Recognition of a response regulator by a helical minibinder

A leucine near the start of a helix marks the binding site on this target, a response regulator from Alphaproteobacteria. It belongs to a nonpolar patch bordered by acidic side chains and by a loop carrying proline, phenylalanine and arginine.

The target sequence, possibly a single domain of the protein, is: MTGPLFQKHILTVEDEPLVAMLLEDMLEQEGAIVVGPSMRLDQAMELAQTRKIDAAILDVNLGGQNSFALAELLKERGVPHLFVTGYGESVRSEAQTDAPILAKPFRVTEVRDVLVRLLSETAGR

The starting binder, 63 residues long, is: SAEYIERPSRELFRRSSDAELERMYDQLRGYIAAEADDPNSPAYQILRLRHRAIIDYVLFERQ

Modelled complex:
């Protein structure tokens, strides 16, 4: 299949195993290359610095740590990203970024469509 | 077949506590509901397979 995510390298950072599996399922069906999934911020930071990444899906809360430092690193490297958040997390997150935010439970197709939009905007320069 | 979905699901469930299984079951219900507008989508079909897998695990493998 040669959709817009085909062979794109997508970092996933999610500490809930079921949610990580759902994202991986969608990415594999789209022909994307999954980087991760990472359940820990330190591992995700290392992947962001050492691997090719075209876009990222970031859980806002990773076991009590937020992912905002990772988002800043990705922004510095020109890598677009979106956040996913639990309902309690969305109340506490003030989003100090223009990145899209999706609430859990999300539609997997919404995540895909946001990724496609982000990649299109990056390619357009 | 569905084995490429069901086997990783069973492996995860086997490592999970009862509380984690309840959380995952509730999560699956939520994600299935979110995708229910498009029941022909691969996402919906895979969610239904994982939902069946957790039910089967709880009924036949978990005490």
């Amino acid at each position: 299949m040669t959709g817009p995510l085909f062979q794109k390298h997508i970092l996933t950072v999610e500490d809930e195993p079921l949610v990580a599996m759902l994202l991986e399922d969608m990415l594999e069906q789209e022909g994307a290359i999954v980087v991760g999934p990472s359940m820990r911020l330190d591992q995700a930071m290392e992947l962001a610095q050492t691997r090719k990444i075209d876009a990222a899906i970031l859980d806002v809360n990773l076991g009590g740590q937020n992912s905002f430092a990772l988002a800043e690193l990705l922004k510095e490297r020109g890598v677009p990203h979106l956040f996913v958040t639990g309902y309690g997390e969305s109340v506490r997150s003030e989003a100090q970024t223009d990145a899209p935010i999706l609430a859990k439970p999300f539609r997997v197709t919404e995540v895909r469509d946001v990724l496609v939009r982000l990649l299109s905007e990056t390619a357009g320069r | 077949s569905a084995e490429y979905i069901e086997r990783p699901s069973r492996e995860l469930f086997r490592r999970s506590s009862d509380a984690e299984l309840e959380r995952m079951y509730d999560q699956l219900r939520g994600y299935i509901a979110a995708e229910a507008d498009d029941p022909n989508s691969p996402a919906y079909q895979i969610l239904r397979l994982r939902h069946r897998a957790i039910i089967d695990y709880v009924l036949f493998e978990r005490q």

The structures and binding effects described here are plausible, but all are computed and none is measured. Each design is made from, and compared with, the best one so far, called the baseline. Every change is in the binder.

1. The first design combines Gly30Tyr and Asp37Tyr. Gly30, in helix 2, only grazes target Pro105, while Asp37, in the following loop, forms a salt bridge with target Arg107. Computed binding goes down. Tyr30 rests on Pro105, and Tyr37 lies against Arg107 and hydrogen-bonds to target Thr109. These gains apparently fail to offset the losses, which include both the Asp37 salt bridge and one between binder Arg23 and target Glu16.

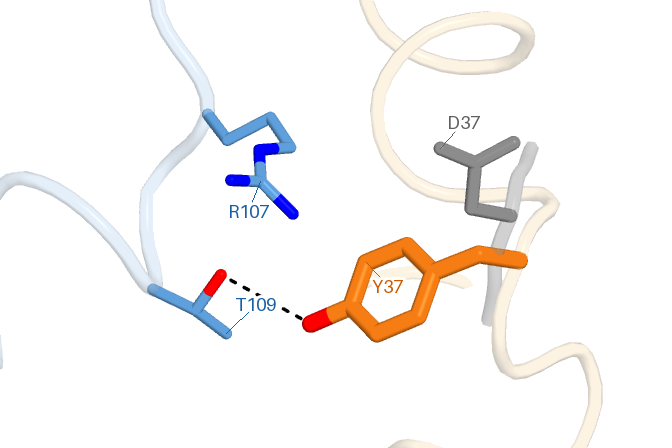
Asp37Tyr beside target Arg107 and Thr109, with the old side chain gray, the new one orange and target residues blue. Each close-up shows one of several predicted models, with close polar atoms joined by dashes; a bond that most other predictions lack is treated as absent in the text.

2. Leu12Ile alters a helix 1 residue lying against target Pro17 and Met21, and Asp37Asn neutralizes the partner of target Arg107. Computed binding falls sharply, and the binder can no longer be placed reliably. Branching next to the backbone may spoil the fit at position 12, or the missing charge may contribute, but there are no contacts to judge by.

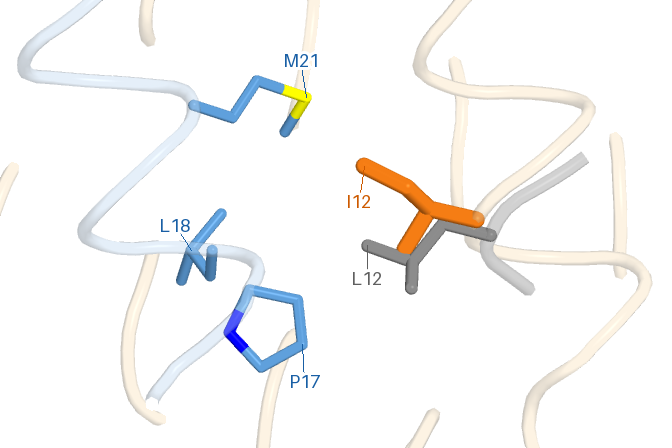
Leu12Ile with target Pro17, Leu18 and Met21.

3. Gly30Ala and Pro42Ala change residues in helices 2 and 3 that just reach target Pro105 and Gln29, respectively. Computed binding goes up, and this design becomes the baseline. Ala30 settles against Pro105, whereas Ala42 stays marginal. Binder Glu35 also gains packing with target Val108 and hydrogen bonds to the backbone and side chain of Thr109. Alanine favors helices more than glycine or proline does, so either change may steady the binder.

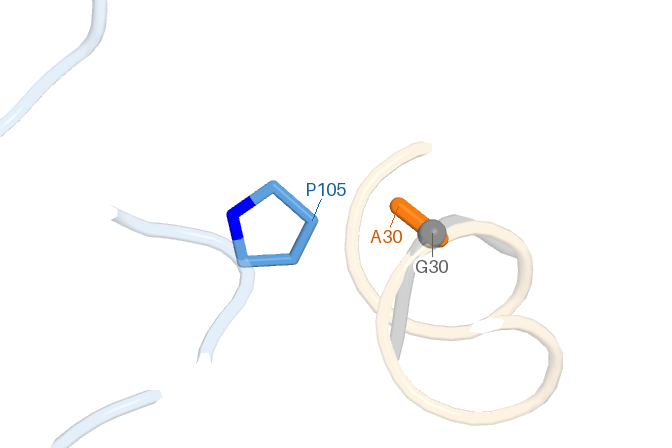
Gly30Ala next to target Pro105.

4. Ile5Val comes with Arg50Gln. Ile5, in helix 1, brushes target Asp25, while Arg50, in helix 3, forms a salt bridge with that aspartate and lies along target Met21. The result is a large drop in computed binding. Val5 has no steady contact, and Gln50 keeps Met21 but loses Asp25. Giving up that polar interaction with nothing in its place is the likelier cause.

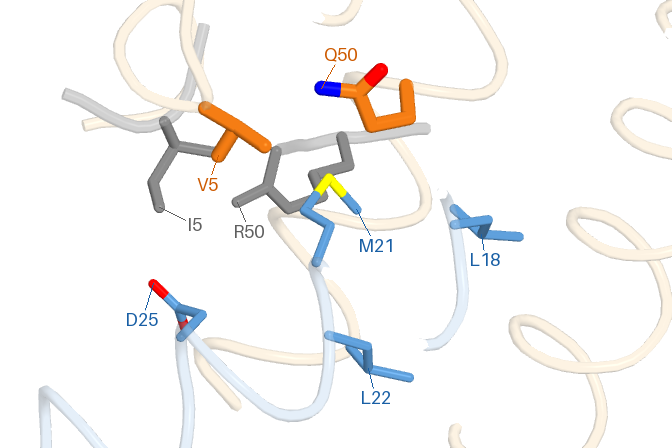
Arg50Gln and Ile5Val with target Leu18, Met21, Leu22 and Asp25.

5. Leu28Ile and Glu35Val both fall in helix 2. Leu28 contacts target Leu18. Glu35 lies against target Arg107 and Val108 and hydrogen-bonds to the Val108 and Thr109 backbone and the Thr109 side chain. Computed binding goes down steeply, leaving no dependable model of the complex. A valine side chain cannot accept hydrogen bonds, which makes Glu35Val the stronger suspect.

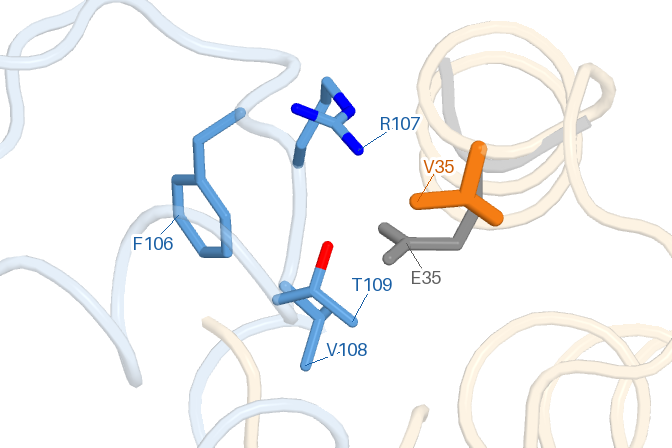
Glu35Val laid onto the baseline pose, with target Phe106, Arg107, Val108 and Thr109.

6. Ile5Leu and Ala34Gly alter peripheral residues: Ile5 skims target Asp25, and Ala34, in helix 2, skims target Pro105, Phe106 and Arg107. Computed binding declines. Leu5 finds no lasting partner. The Gly34 backbone hydrogen-bonds to Arg107, and binder Glu35 gains a salt bridge there but loses its Val108 packing and a Thr109 hydrogen bond. Binder Tyr31 also leaves target Val19. Glycine may loosen this end of the helix.

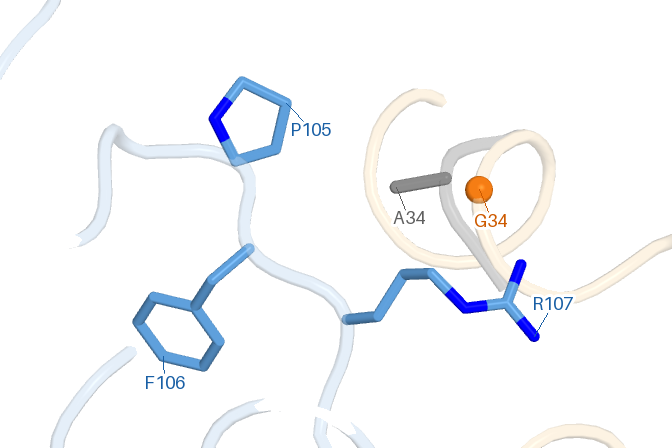
Ala34Gly beside target Pro105, Phe106 and Arg107.

7. Arg23Glu reverses the charge of a helix 2 residue that pairs with target Glu16, and Ala42Gly trims one that hardly reaches target Gln29. With these changes, computed binding goes down. Glu23 now sits close to the like charge of Glu16, while Gly42 remains at the fringe. Repulsion is a reasonable explanation, though glycine may also weaken helix 3.

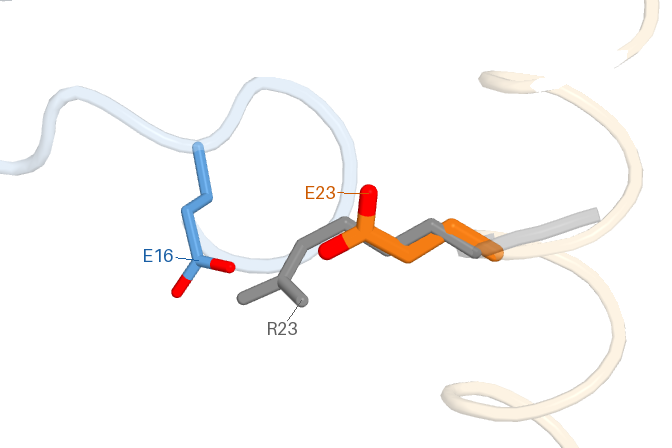
Arg23Glu facing target Glu16.

8. The changes are Gln27Met and Ala42Thr. Gln27, in helix 2, hydrogen-bonds to target Glu16 and touches Leu18, and Ala42 grazes target Gln29. Computed binding holds about level, so the baseline stays. Met27 lies against target Glu16 and Val19, and Thr42 against Gln29. Binder Leu12 and Ala34 gain packing, while Glu35 loses the contacts it acquired in design 3. Added packing seems to balance the lost hydrogen bonds.

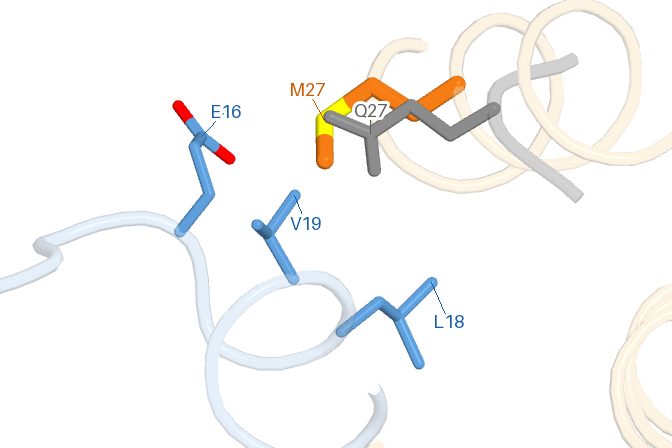
Gln27Met with target Glu16, Leu18 and Val19.

9. Leu28Tyr enlarges a side chain resting on target Leu18, and Glu35Gln neutralizes the one that meets target Arg107, Val108 and Thr109. Computed binding drops far below the baseline. Tyr28 still meets Leu18, but binder Met24 no longer does, and binder Leu12 leaves target Met21. Gln35 stays against Arg107 and hydrogen-bonds to the target backbone at Phe106 and Val108, losing Thr109. Crowding around Leu18 and the shifted hydrogen bonds could both contribute.

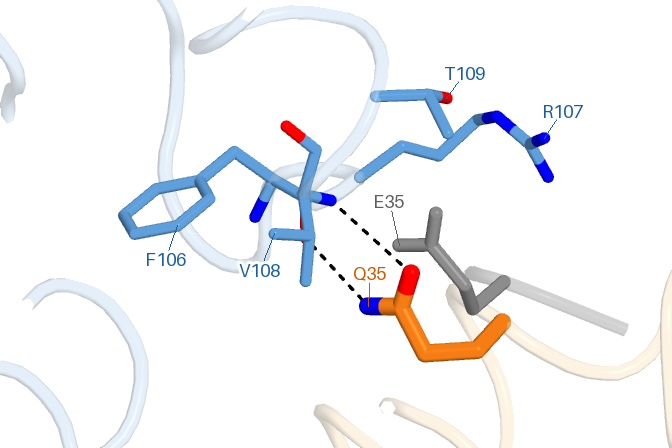
Glu35Gln with target Phe106, Arg107, Val108 and Thr109.

10. Tyr31Arg is paired with Ala34Pro. The Tyr31 ring, on helix 2, sits among target Val19, Leu22, Pro105 and Phe106, and Ala34 lightly touches the same target loop. Computed binding falls heavily, and no trustworthy arrangement emerges. Arginine would bring charge into a nonpolar hollow, and proline tends to break a helix, so either could be responsible.

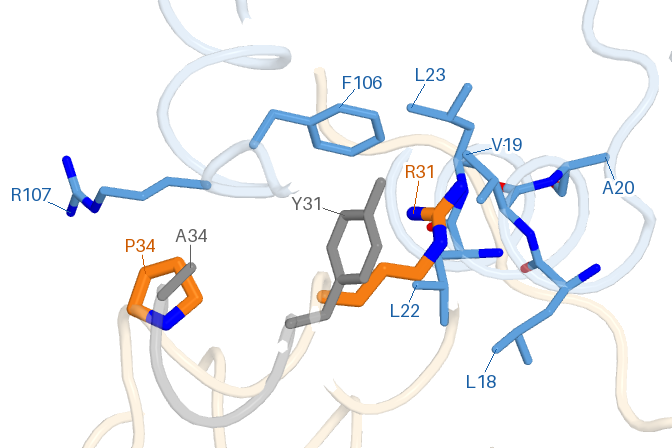
Tyr31Arg and Ala34Pro laid onto the baseline pose, with target residues including Val19, Leu22, Phe106 and Arg107.

11. Ser9Met and Ala30Trp both add bulk. Ser9, in helix 1, just reaches target Met21, and Ala30 rests on target Pro105. Computed binding is essentially unchanged, and neither change is kept. Met9 presses against Met21 and Trp30 against Pro105, but binder Gln27 leaves target Leu18, and Glu35 loses part of its hold on target Val108 and Thr109. The gains and losses appear to cancel.

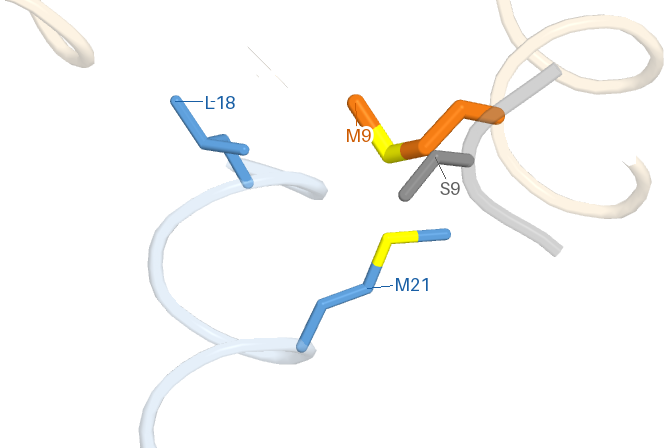
Ser9Met near target Leu18 and Met21.

12. Ile5His changes the residue that brushes target Asp25, and Gln27Arg the one that hydrogen-bonds to target Glu16 and touches Leu18. Computed binding goes down. His5 makes no stable contact. Arg27 forms a salt bridge with Glu16, and both it and binder Tyr31 reach target Tyr87. Meanwhile, binder Glu35 and Ile46 lose packing with target Val108 and Gln29, respectively. These mixed contacts do not clearly explain the decline.

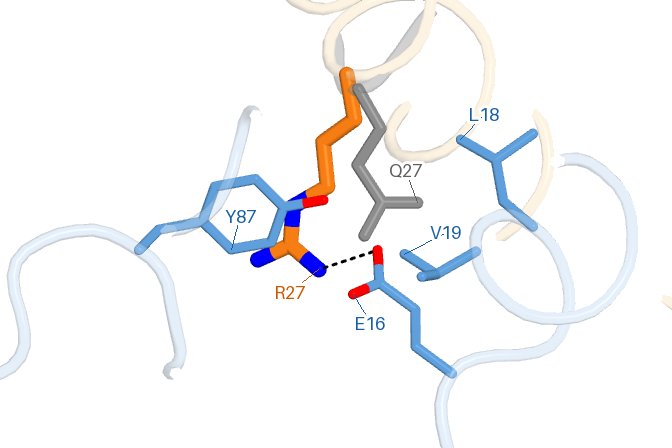
Gln27Arg with target Glu16, Leu18, Val19 and Tyr87.

13. Leu12Phe places a ring where leucine meets target Pro17 and Met21, and Glu35Pro replaces the carboxylate bonded to target Val108 and Thr109. The loss of computed binding is large, and the binder's position becomes uncertain. Proline cannot reproduce those hydrogen bonds and may distort helix 2, while phenylalanine may fit poorly in the leucine's place.

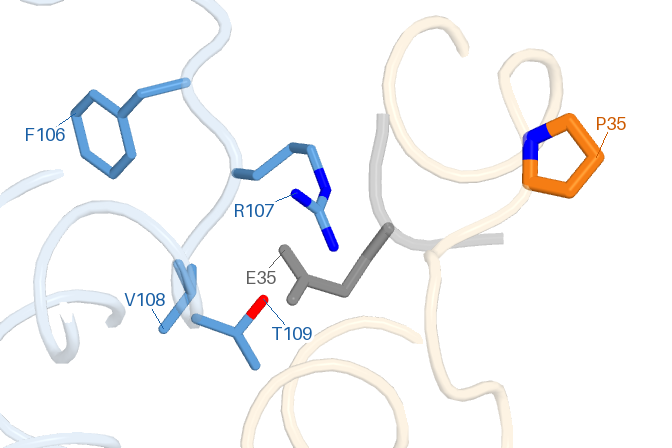
Glu35Pro laid onto the baseline pose, beside target Phe106, Arg107, Val108 and Thr109.

14. Pro8Arg and Ser9Ala change neighbors in helix 1, each in only glancing contact with target Met21. Computed binding rises, and both changes join the baseline. Arg8 lies along Met21 and forms salt bridges with target Glu24 and Asp25, while Ala9 remains marginal. Binder Gln27 and Glu35 shed some contacts. Arginine probably suits this spot because its stem covers nonpolar surface while its tip reaches the acids, although alanine may also help the helix.

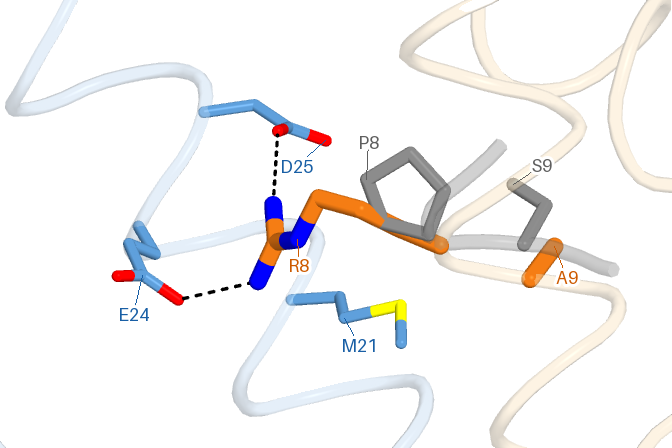
Pro8Arg and Ser9Ala with target Met21, Glu24 and Asp25.

15. Arg23His alters the salt-bridge partner of target Glu16, and Ala30Val the residue against target Pro105. Computed binding stays much the same, and the baseline is retained. His23 hydrogen-bonds to Glu16 and Val30 keeps the Pro105 contact, so both seem adequate substitutes. The salt bridge from binder Asp37 to target Arg107 disappears, suggesting that it is dispensable in this setting.

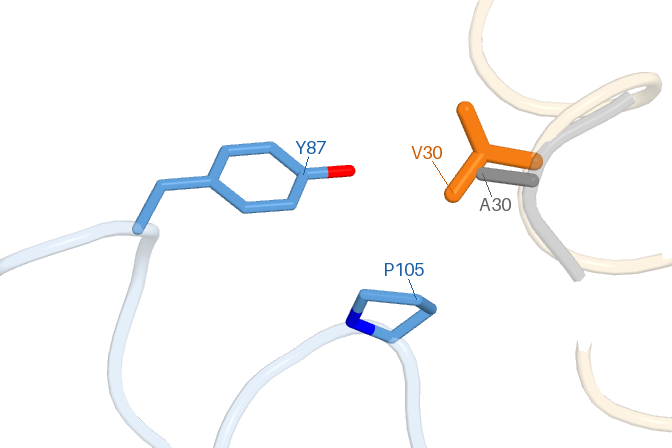
Ala30Val with target Tyr87 and Pro105.

16. Met24Phe and Tyr31Ile lie along helix 2, where Met24 contacts target Leu18 and Tyr31 spans target Val19, Leu22, Pro105 and Phe106. Computed binding goes down sharply, with no convincing placement of the binder. Isoleucine is nonpolar but probably too short to replace the ring, and phenylalanine at position 24 may carry its own cost.

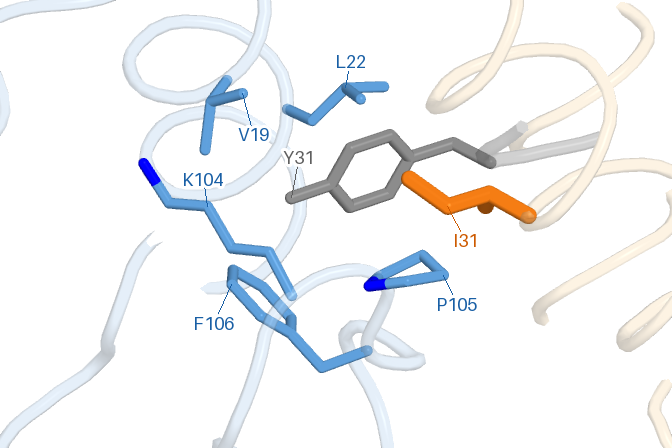
Tyr31Ile among target Val19, Leu22, Lys104, Pro105 and Phe106.

17. Met24Phe now accompanies Leu28Phe, replacing two flexible side chains that rest on target Leu18. Computed binding ends up far lower. Both rings reach Leu18, Phe24 also meets target Pro17, and binder Gln27 regains Leu18. The contacts alone do not account for the loss, though the rigid rings may strain the packing.

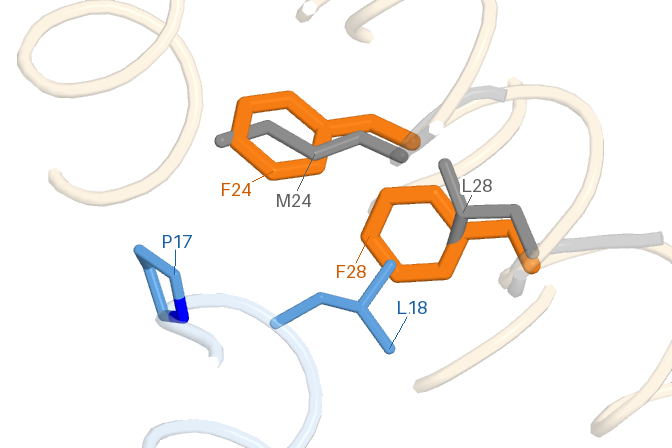
Met24Phe and Leu28Phe beside target Pro17 and Leu18.

18. Leu28Ile is combined with Arg50Tyr. Leu28 touches target Leu18, and Arg50 lies along target Met21 and pairs with Asp25. Computed binding goes up, and both changes are kept. Ile28 retains Leu18. Tyr50 covers target Leu18, Met21 and Leu22 and hydrogen-bonds to Asp25 and the backbone of Met21 and Leu22. Binder Ala9, Gln27 and Glu35 also gain packing. Unlike glutamine in design 4, tyrosine broadens the nonpolar contact while still engaging Asp25, which Arg8 now pairs with. This plausibly explains the gain, though Ile28 may share in it.

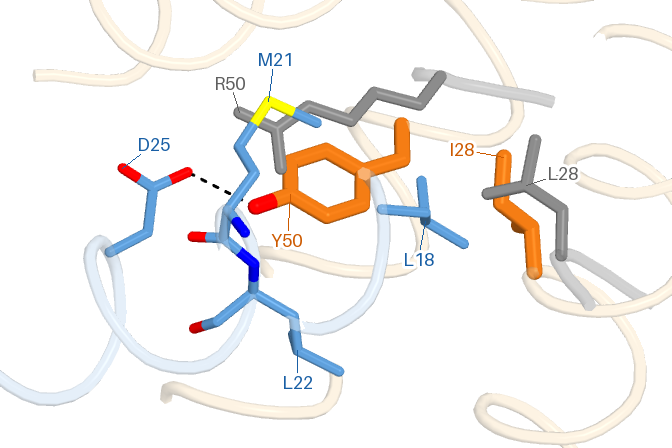
Arg50Tyr and Leu28Ile with target Leu18, Met21, Leu22 and Asp25.

Design 18 is the best overall, with computed binding far above that of the start. It carries Pro8Arg, Ser9Ala, Leu28Ile, Gly30Ala, Pro42Ala and Arg50Tyr.

Its sequence is: SAEYIERRARELFRRSSDAELERMYDQIRAYIAAEADDPNSAAYQILRLYHRAIIDYVLFERQ

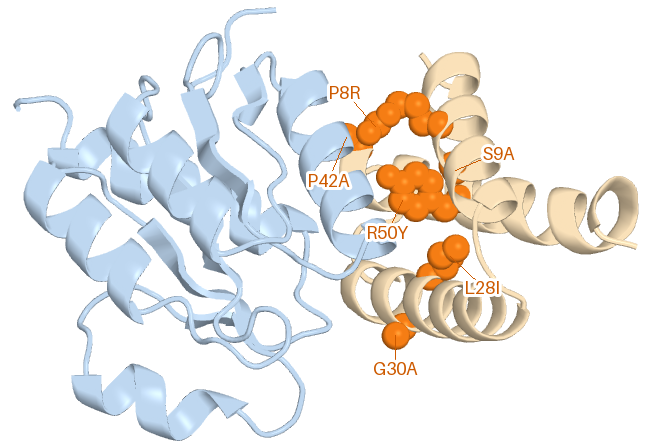
The final complex, with the target pale blue, the binder pale orange and side chains that differ from the start as orange spheres.

The predictions favor a binder that covers this target's nonpolar patch closely and meets its rim with complementary polar groups. Because the changes come in pairs, the preferences at single positions are inferences. At the center, the favored residues are tyrosine at binder position 31, between the target's helix and its Pro105 loop, and tyrosine at 50, across target Leu18, Met21 and Leu22. Medium-sized nonpolar side chains complete the cover around target Pro17 and Leu18: leucine at binder position 12, methionine at 24, and isoleucine or leucine at 28.

At the rim, the predictions favor binder Arg8 against target Glu24 and Asp25, a positive or hydrogen-bonding side chain at position 23 near target Glu16, and binder Glu35 against target Val108 and Thr109. Aspartate remains the safest choice at binder position 37. Alanine suffices at 30, although larger nonpolar residues are tolerated. Computed binding is lower in designs that replace the binder's Leu12, Tyr31 or Glu35, or that put rings at 24 or 28, an acid at 23, glutamine at 50, or glycine or proline near the end of helix 2.